# Nanobody Design Against Shikimate Kinase: Reading an Interface Mutation by Mutation

The target is shikimate kinase, an enzyme that uses ATP to phosphorylate shikimate. The binder is a nanobody, a single antibody domain with three variable loops (CDR1 to CDR3).

Target sequence: MADERNNIVLIGMPGAGKSTIGVLLAKQLAKNFVDTDVIIQSVEGRTLQHIVDHEGHLALRAIEERELTQLSLSNHIIATGGSAAYSERAMAALRRNGVIVYLKVGYPTLARRVTNLGSRGIAKAAHQTLADVFAERIPLYEQHADIVIDCDSLNQEQIVESICTALGNHPHRQ

Starting nanobody: QVQLQESGGGLVQPGGSLRLSCAASGTTFSINVMGWYRQAPGKERELVASINSRGNAEYAESVEGRFTISRDNVKNTLYLQMNSLKPEDTAMYYCRDIQTDSWGQGTQVTVSS

A model of the two together, with the target as the first chain:
């Protein structure tokens, strides 16, 4: 009987590299990859930014909670949107079949990477700065994470290696 | 629904200290990320500090090292210890349940000589 509960869920700020690292990790571990923002856009027939602009950031968070709670995946790397961690229900659903990995990136690095905050479909109030979103969300990621990877001093290969090492030491995996 | 009530604001001299409290009602306080925000006249509301259920906290750069956020999950109370107060800390301070987007009515802090 195969263990089909081997999902790896990536959480973190916009600009943390979740999709890029997720694809590399999927290649390394022979897993499938999905980006939940892509799932949401496909189901809704709209971009995340369109949803935020026309219905607001809380509407996007509600859609995200619904879609993530309904996921039934195995042997996947799941890259989540930056606001998934607001939902206890979504995070509990993801944890049932997977290990939560927080890709931690410091604010200075994120500030350099995220230059189009108002067009990335980030679920935030219109007046919030990246610094506001950062300080608001870091405790959410820390609260939900099973594994934290400090990415600031690491290149992509080193990040993937660190994740694999941490997964080998985790009690629910390997 | 979460209801939040702040207290502990007042007038204080520069360099002084205050401790703000936020009494929360509802069943989500012990698991939700909570935050203190402030709004000075003519400015946007800004985050001061946030804290998760495990006690991990983040601070705005302008208050780091001077302010301490804490929580008591038995009393369902959020705190902000404010030390080394400066005139630029003068604002209305709000308690927020970050996950439900619930806000208190605010408590005024005025720092003046």
């Amino acid at each position: 009987m195969a263990d089909e509960r081997n999902n790896i869920v990536l959480i973190g700020m916009p600009g943390a590299g979740k999709s890029t690292i997720g694809v590399l990790l999927a290649k390394q571990l022979a897993k499938n990859f999905v980006d939940t923002d892509v799932i949401i856009q496909s189901v809704e027939g709209r971009t995340l930014q369109h949803i935020v602009d026309h219905e607001g950031h809380l509407a996007l968070r509600a859609i995200e909670e619904r879609e993530l709670t309904q996921l039934s995946l195995s042997n996947h790397i799941i890259a989540t949107g930056g606001s998934a961690a607001y939902s206890e229900r979504a995070m509990a659903a993801l944890r049932r079949n997977g290990v939560i990995v927080y890709l931690k990136v410091g604010y200075p690095t994120l500030a350099r990477r995220v230059t189009n905050l108002g067009s990335r479909g980030i679920a935030k109030a219109a007046h919030q700065t990246l610094a506001d979103v950062f300080a608001e969300r870091i405790p959410l990621y820390e609260q939900h994470a099973d594994i934290v990877i400090d990415c600031d001093s690491l290149n992509q290969e080193q990040i993937v290696e660190s994740i694999c090492t941490a997964l080998g030491n985790h009690p629910h995996r390997q | 629904q979460v209801q939040l009530q702040e207290s502990g604001g007042g007038l204080v001299q520069p360099g002084g200290s205050l401790r703000l409290s936020c009494a929360a009602s509802g069943t989500t306080f012990s698991i939700n990320v909570m935050g203190w925000y402030r709004q000075a006249p003519g400015k946007e509301r800004e985050l001061v500090a946030s804290i998760n259920s495990r006690g991990n906290a983040e601070y705005a750069e302008s208050v780091e090292g001077r302010f301490t956020i804490s929580r008591d999950n038995v009393k369902n109370t959020l705190y902000l210890q404010m030390n080394s107060l400066k005139p630029e800390d003068t604002a209305m301070y709000y308690c927020r349940d970050i996950q439900t987007d619930s806000w208190g009515q605010g408590t005024q802090v005025t720092v003046s000589s």

Residues are numbered sequentially along each chain, not by an antibody scheme.

The site centers on a target helix running from A135 to Q143. It offers a greasy surface (A135, I138, P139, L140), two acids (E136, E142) and a polar amide (Q143). Y86, E88 and R61 lie alongside, on other helices. In the starting design, CDR2 covers much of the central helix: S50 and N52 use their side chains to hydrogen-bond to the backbone of A135 and P139, while S53 and R54 hold Q143. From CDR1, I31 reaches Q143 through its own backbone, and V33 packs against P139 and L140. From CDR3, R96 forms a salt bridge with E136, I98 packs on Y86 and E136, and Q99 bonds to E88 and the backbone of Y86.

Structures and binding changes alike are computed by a prediction model; nothing here is measured in the lab.

## 1. S50→D, I51→L and D101→P

This triple mutant is predicted to bind far more weakly, so the starting design remains the running best. Before the change, S50 hydrogen-bonds to the backbone of A135, while I51 and D101 only graze P139 and L58. Afterwards the model settles on no reliable placement. The added negative charge of D50, in a region that includes E136, may contribute, but the three mutations cannot be separated.

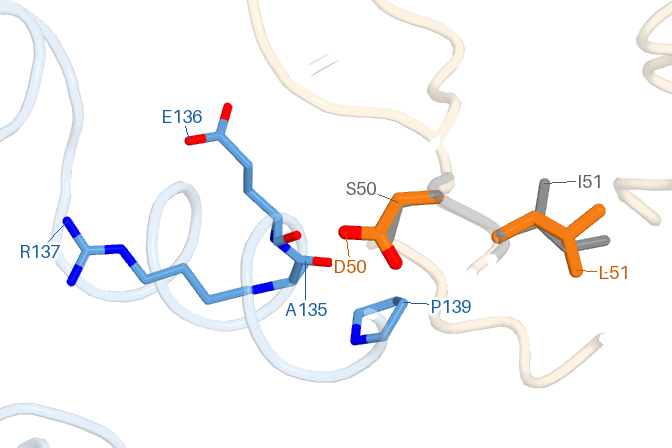
S50→D and I51→L laid onto the earlier design's pose, old side chains gray, new ones orange, and target residues A135, E136, R137 and P139 blue. Only one of the repeated predictions is pictured each time, with dashes for its possible hydrogen bonds; the discussion ignores those that don't recur across predictions.

## 2. I31→V, N56→V and E58→R

Computed binding goes up for this mutant, which becomes the running best. V31 keeps the backbone bond to target Q143. V56 loses most of the old packing on E142. At position 58, glutamate packs on A135, I138 and P139; arginine keeps the last two and adds a salt bridge with E142. That opposite-charge pairing probably helps, though the gain belongs to all three mutations together.

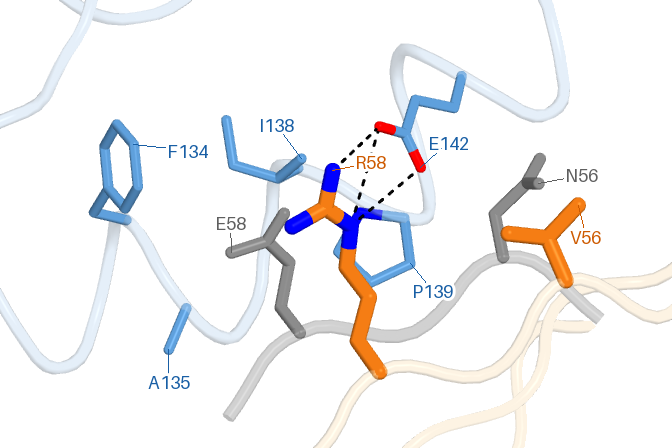
E58→R and N56→V, with target residues F134, A135, I138, P139 and E142.

## 3. R54→H and Q99→H

The double mutant underperforms in silico by a wide margin, and the running best stands. R54 in CDR2 had bonded to the backbone of Q143 and A145 while packing on Q143; H54 holds nothing steadily. H99 in CDR3 still reaches E88 and the backbone of Y86, but loses its bond to Q143. The shorter side chain at 54 may be unable to span the same distance, yet the pair was only tested together.

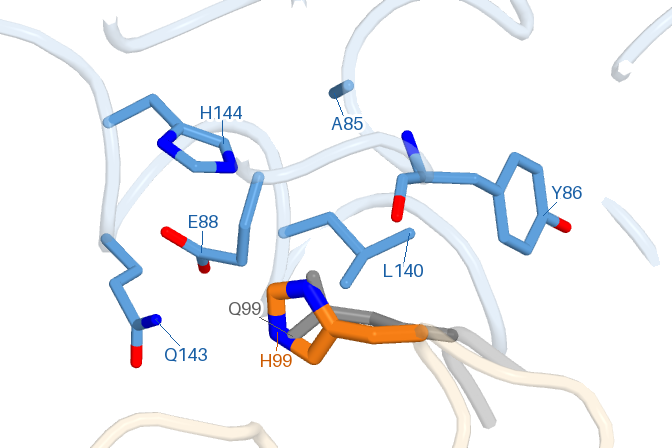
Q99→H, with target residues A85, Y86, E88, L140, Q143 and H144.

## 4. Q99→E

Predicted affinity decreases greatly with this single mutation, and it is not kept. Q99 sits among Y86, E88, L140 and Q143, bonding to E88, Q143 and the backbone of Y86. E99 retains Q143 and the packing on L140 but loses its contacts with Y86 and E88. Repulsion between two acids, E99 and the target's E88, is a likely reason.

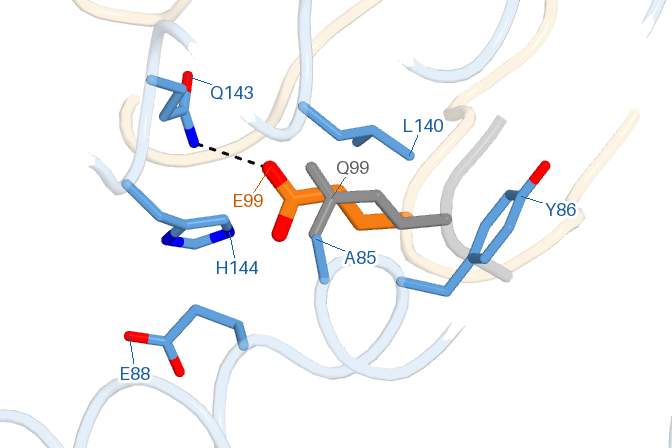
Q99→E, with target residues A85, Y86, E88, L140, Q143 and H144.

## 5. R96→K

Computed binding is essentially unchanged, so the running best keeps its arginine. Both side chains make a salt bridge with target E136. Lysine is no longer close to the like-charged R61, but elsewhere R54 gives up its bond to the backbone of A145. The shared positive charge probably explains why the two residues perform alike.

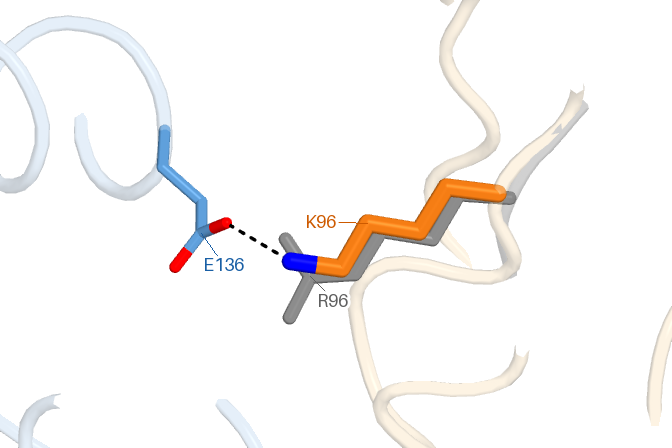
R96→K, with target residue E136.

## 6. S53→T

This mutant is predicted to bind far more weakly, and S53 stays. In the running best, S53 meets target Q143 in three ways: a backbone hydrogen bond, a side-chain hydrogen bond and packing. With T53 the model finds no dependable arrangement. Threonine keeps the hydroxyl and adds a methyl group, so the extra bulk may be what the spot cannot take.

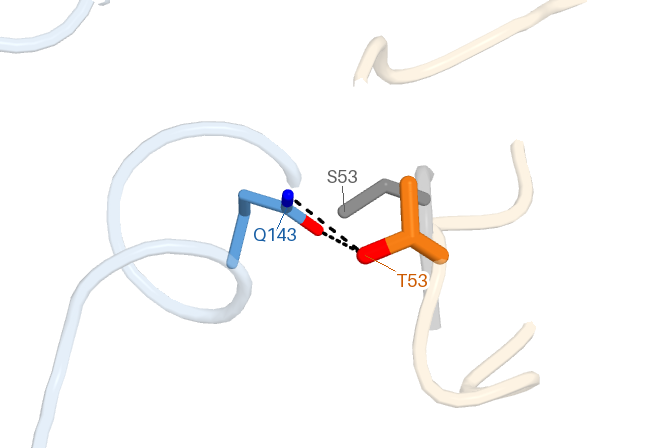
S53→T, with target residue Q143.

## 7. V33→I

In silico, isoleucine underperforms valine by a large margin here, and the mutation is dropped. V33, in CDR1, packs on P139 and L140 of the central helix. The mutant has no trustworthy pose, so its new contacts cannot be read. Both residues are greasy, which points to size rather than polarity: one added carbon may be too much.

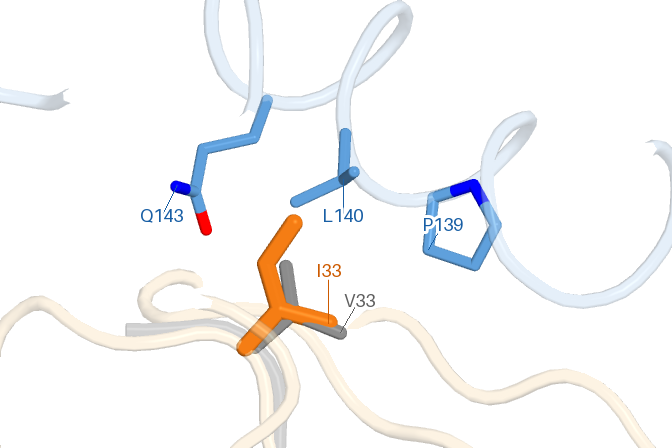
V33→I laid onto the earlier design's pose, with target residues P139, L140 and Q143.

## 8. S53→P

Proline at position 53 sends predicted affinity sharply down, leaving the running best as it was. The serine it replaces holds Q143 through both backbone and side chain. Again the model offers no pose worth interpreting. Proline has no hydroxyl, so at the least the side-chain hydrogen bond cannot be kept.

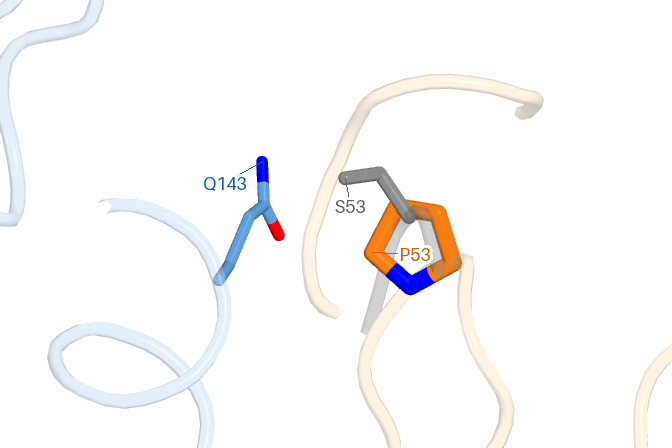
S53→P, with target residue Q143.

## 9. V31→F, S50→V and D101→S

The triple mutant is predicted to bind far more weakly and is set aside. F31 preserves the backbone bond to Q143, and V50 gains packing on P139. S101, however, loses most of D101's packing on L58, and Q99 and R54 drop bonds to the backbone of Y86 and A145. These losses fit the result, but no single mutation can be blamed.

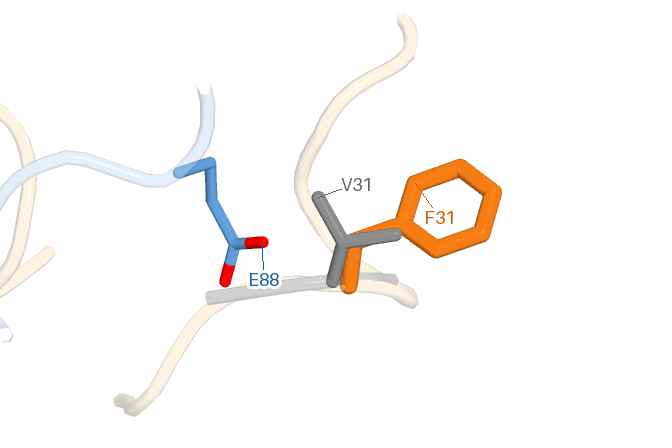
V31→F, with target residue E88.

## 10. V31→S

Here the mutant outperforms in silico, and serine is carried forward into the running best. The backbone bond from position 31 to Q143 is the same before and after. Elsewhere, Q99 gains a backbone bond to R61, and R96 no longer crowds that like-charged residue. Valine's side chain had no listed contact to lose, so a small polar one may simply cost nothing there; the contacts do not fully explain the gain.

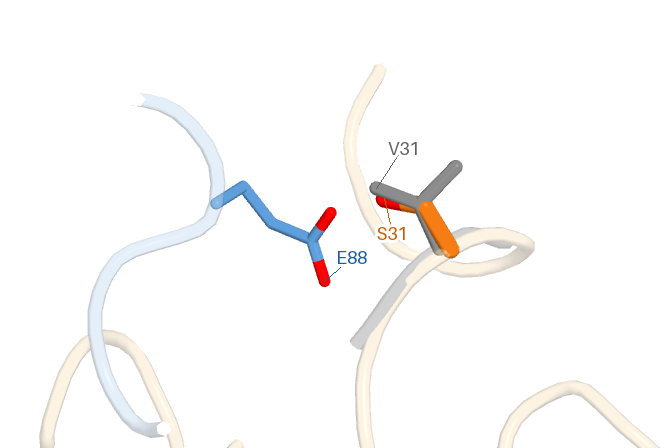
V31→S, with target residue E88.

## 11. S53→P

Retested with S31 in place, this mutation again lowers computed binding by a large margin, and S53 is retained. This time there is a pose to inspect. P53 still packs on Q143, but both of serine's hydrogen bonds to it are gone. S31 loses its backbone bond to Q143 too, and N52 lets go of P139. The missing hydroxyl accounts for one of these losses; the others suggest a wider disturbance of the loops.

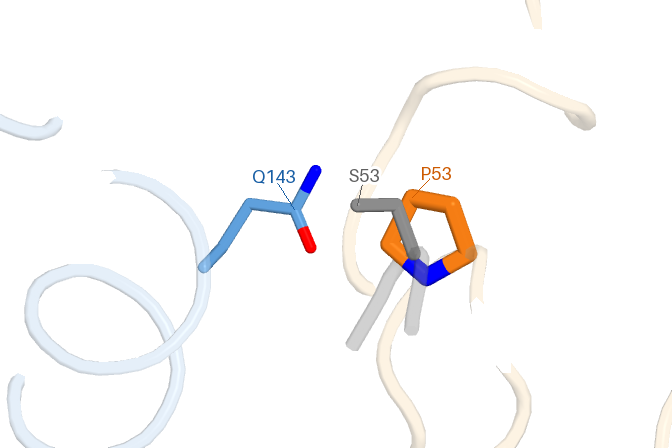
S53→P, with target residue Q143.

## 12. V56→I and A57→T

Predicted affinity increases for this double mutant, and both mutations join the running best. V56 had only a marginal contact with E142, whereas the larger I56 packs against it. Residue 57 has no steady target contact as either alanine or threonine. Nearby, R54 adds a bond to the backbone of E142. The better-filled contact at 56 is a plausible source of the gain, but position 57 was not tested separately.

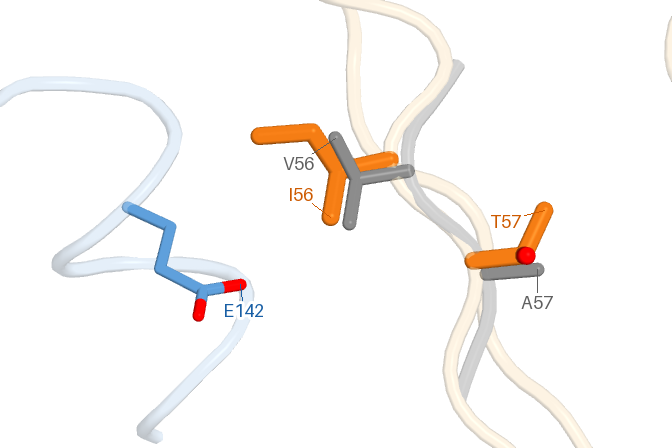
V56→I and A57→T, with target residue E142.

## 13. S31→A, R58→T and R96→Y

Computed binding goes down steeply, and none of the three is kept. Before the change, S31 bonds to Q143 through its backbone, R58 pairs with E142 and R96 pairs with E136. The mutant's pose is too uncertain to show what replaces them. Two positive charges that faced target acids are removed, which probably hurts, although the shares cannot be divided.

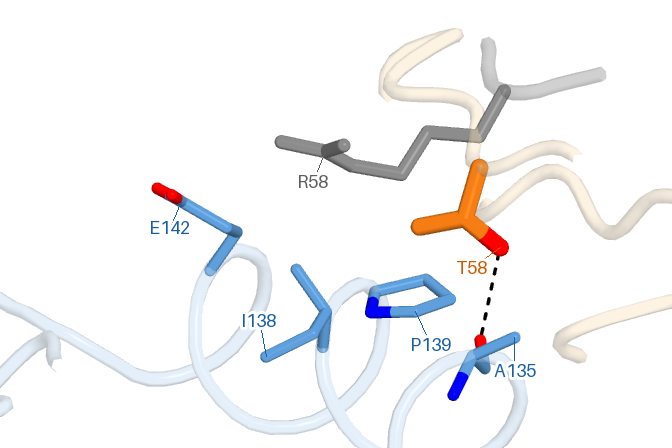
R58→T, with target residues A135, I138, P139 and E142.

## 14. R58→N

This mutant comes out level with the running best, which therefore keeps R58. Arginine packs on I138 and P139 and makes a salt bridge with E142, but sits close to the like-charged K104. Asparagine gives up the packing and swaps the salt bridge for a hydrogen bond to E142. Relief from K104 may offset what is lost.

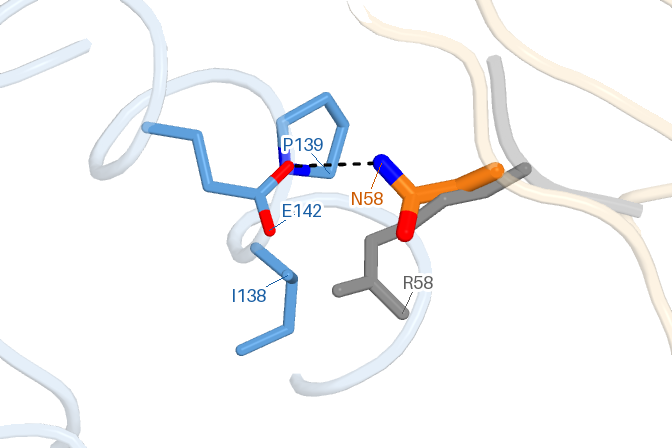
R58→N, with target residues I138, P139 and E142.

## 15. R58→Y

Tyrosine at 58 is predicted to bind more weakly, a clear drop though not among the largest, and it is rejected. Y58 packs on A135 but loses I138, P139 and, above all, the link to E142. An aromatic ring carries no charge to pair with that acid, which probably matters.

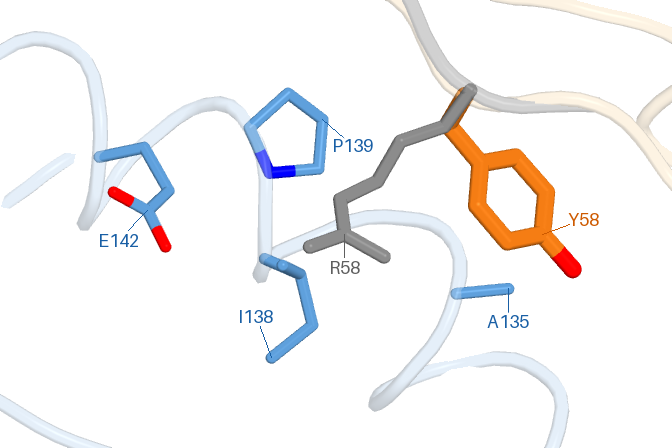
R58→Y, with target residues A135, I138, P139 and E142.

## 16. N52→W, S53→K and R58→L

The triple mutant underperforms in silico by a wide margin, so the running best is unchanged. It replaces N52, which bonds to the backbone of P139 and packs on P139 and Q143; S53, with its three-way hold on Q143; and R58, the partner of E142. No convincing pose emerges. Bulky tryptophan may not fit where asparagine did, but the mutations are confounded.

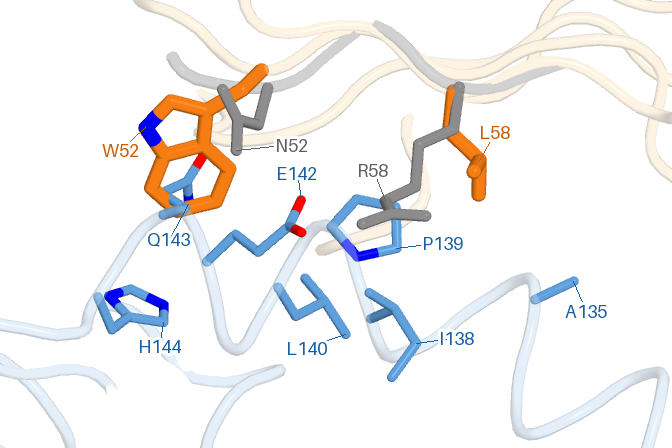
N52→W and R58→L laid onto the earlier design's pose, with target residues A135, I138, P139, L140, E142, Q143 and H144.

## 17. R58→S, R96→Q and I98→L

Predicted affinity decreases greatly, and all three mutations are discarded. S58 keeps only P139, Q96 scarcely meets E136, and L98 holds E136 but loses Y86. The whole binder shifts: S31 loses its bond to Q143, while Y37 gains one to E136. Losing both positive charges likely weakens the grip on the target's acids, though I98→L may also contribute.

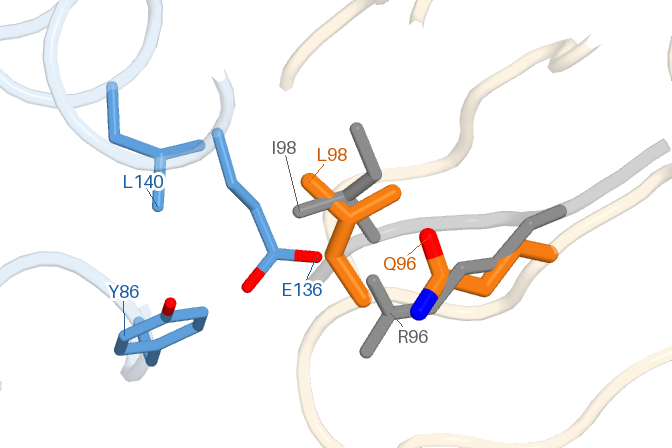
I98→L and R96→Q, with target residues Y86, E136 and L140.

## The best design

The overall best is the mutant from section 12. It differs from the start by I31→S, N56→I, A57→T and E58→R, and is predicted to bind far more tightly.

Final nanobody: QVQLQESGGGLVQPGGSLRLSCAASGTTFSSNVMGWYRQAPGKERELVASINSRGITRYAESVEGRFTISRDNVKNTLYLQMNSLKPEDTAMYYCRDIQTDSWGQGTQVTVSS

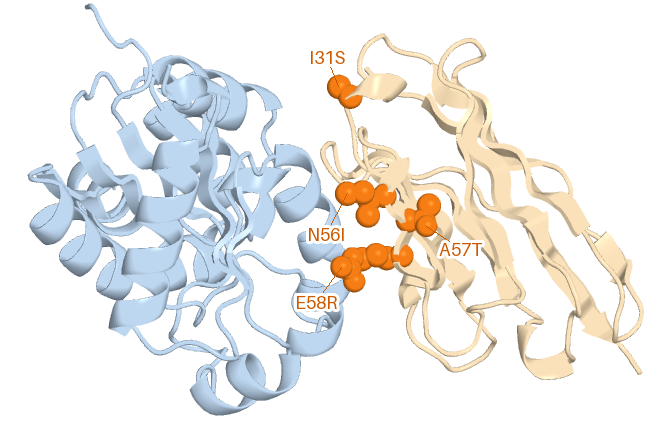
The whole final complex, target pale blue and binder pale orange, with side chains that differ from the start as orange spheres.

## What this target wants from a binder

The predictions favor a small, exact hold on Q143. Serine at 53 is the clearest case: threonine and proline each fail alone, proline twice. Position 31 contributes through its backbone, and serine is the best side chain tried there. V33 should stay valine, since even isoleucine is heavily penalized.

They also favor matching the target's acids. Position 96 wants a positive charge facing E136, and arginine and lysine serve equally. Position 58 wants a partner for E142; arginine and asparagine are level, while tyrosine is worse. At 99, neutral glutamine suits the surroundings of E88, and glutamate is best avoided.

Other lessons are less certain because mutations came together. Isoleucine at 56 appears to suit the surface beside E142, and R54, N52 and I98 look worth keeping, but none was tested alone. Changes at 50 and 101 appear only in failed combinations. On balance, the predictions advise against added bulk at 33 and 53, and against negative charge at 99.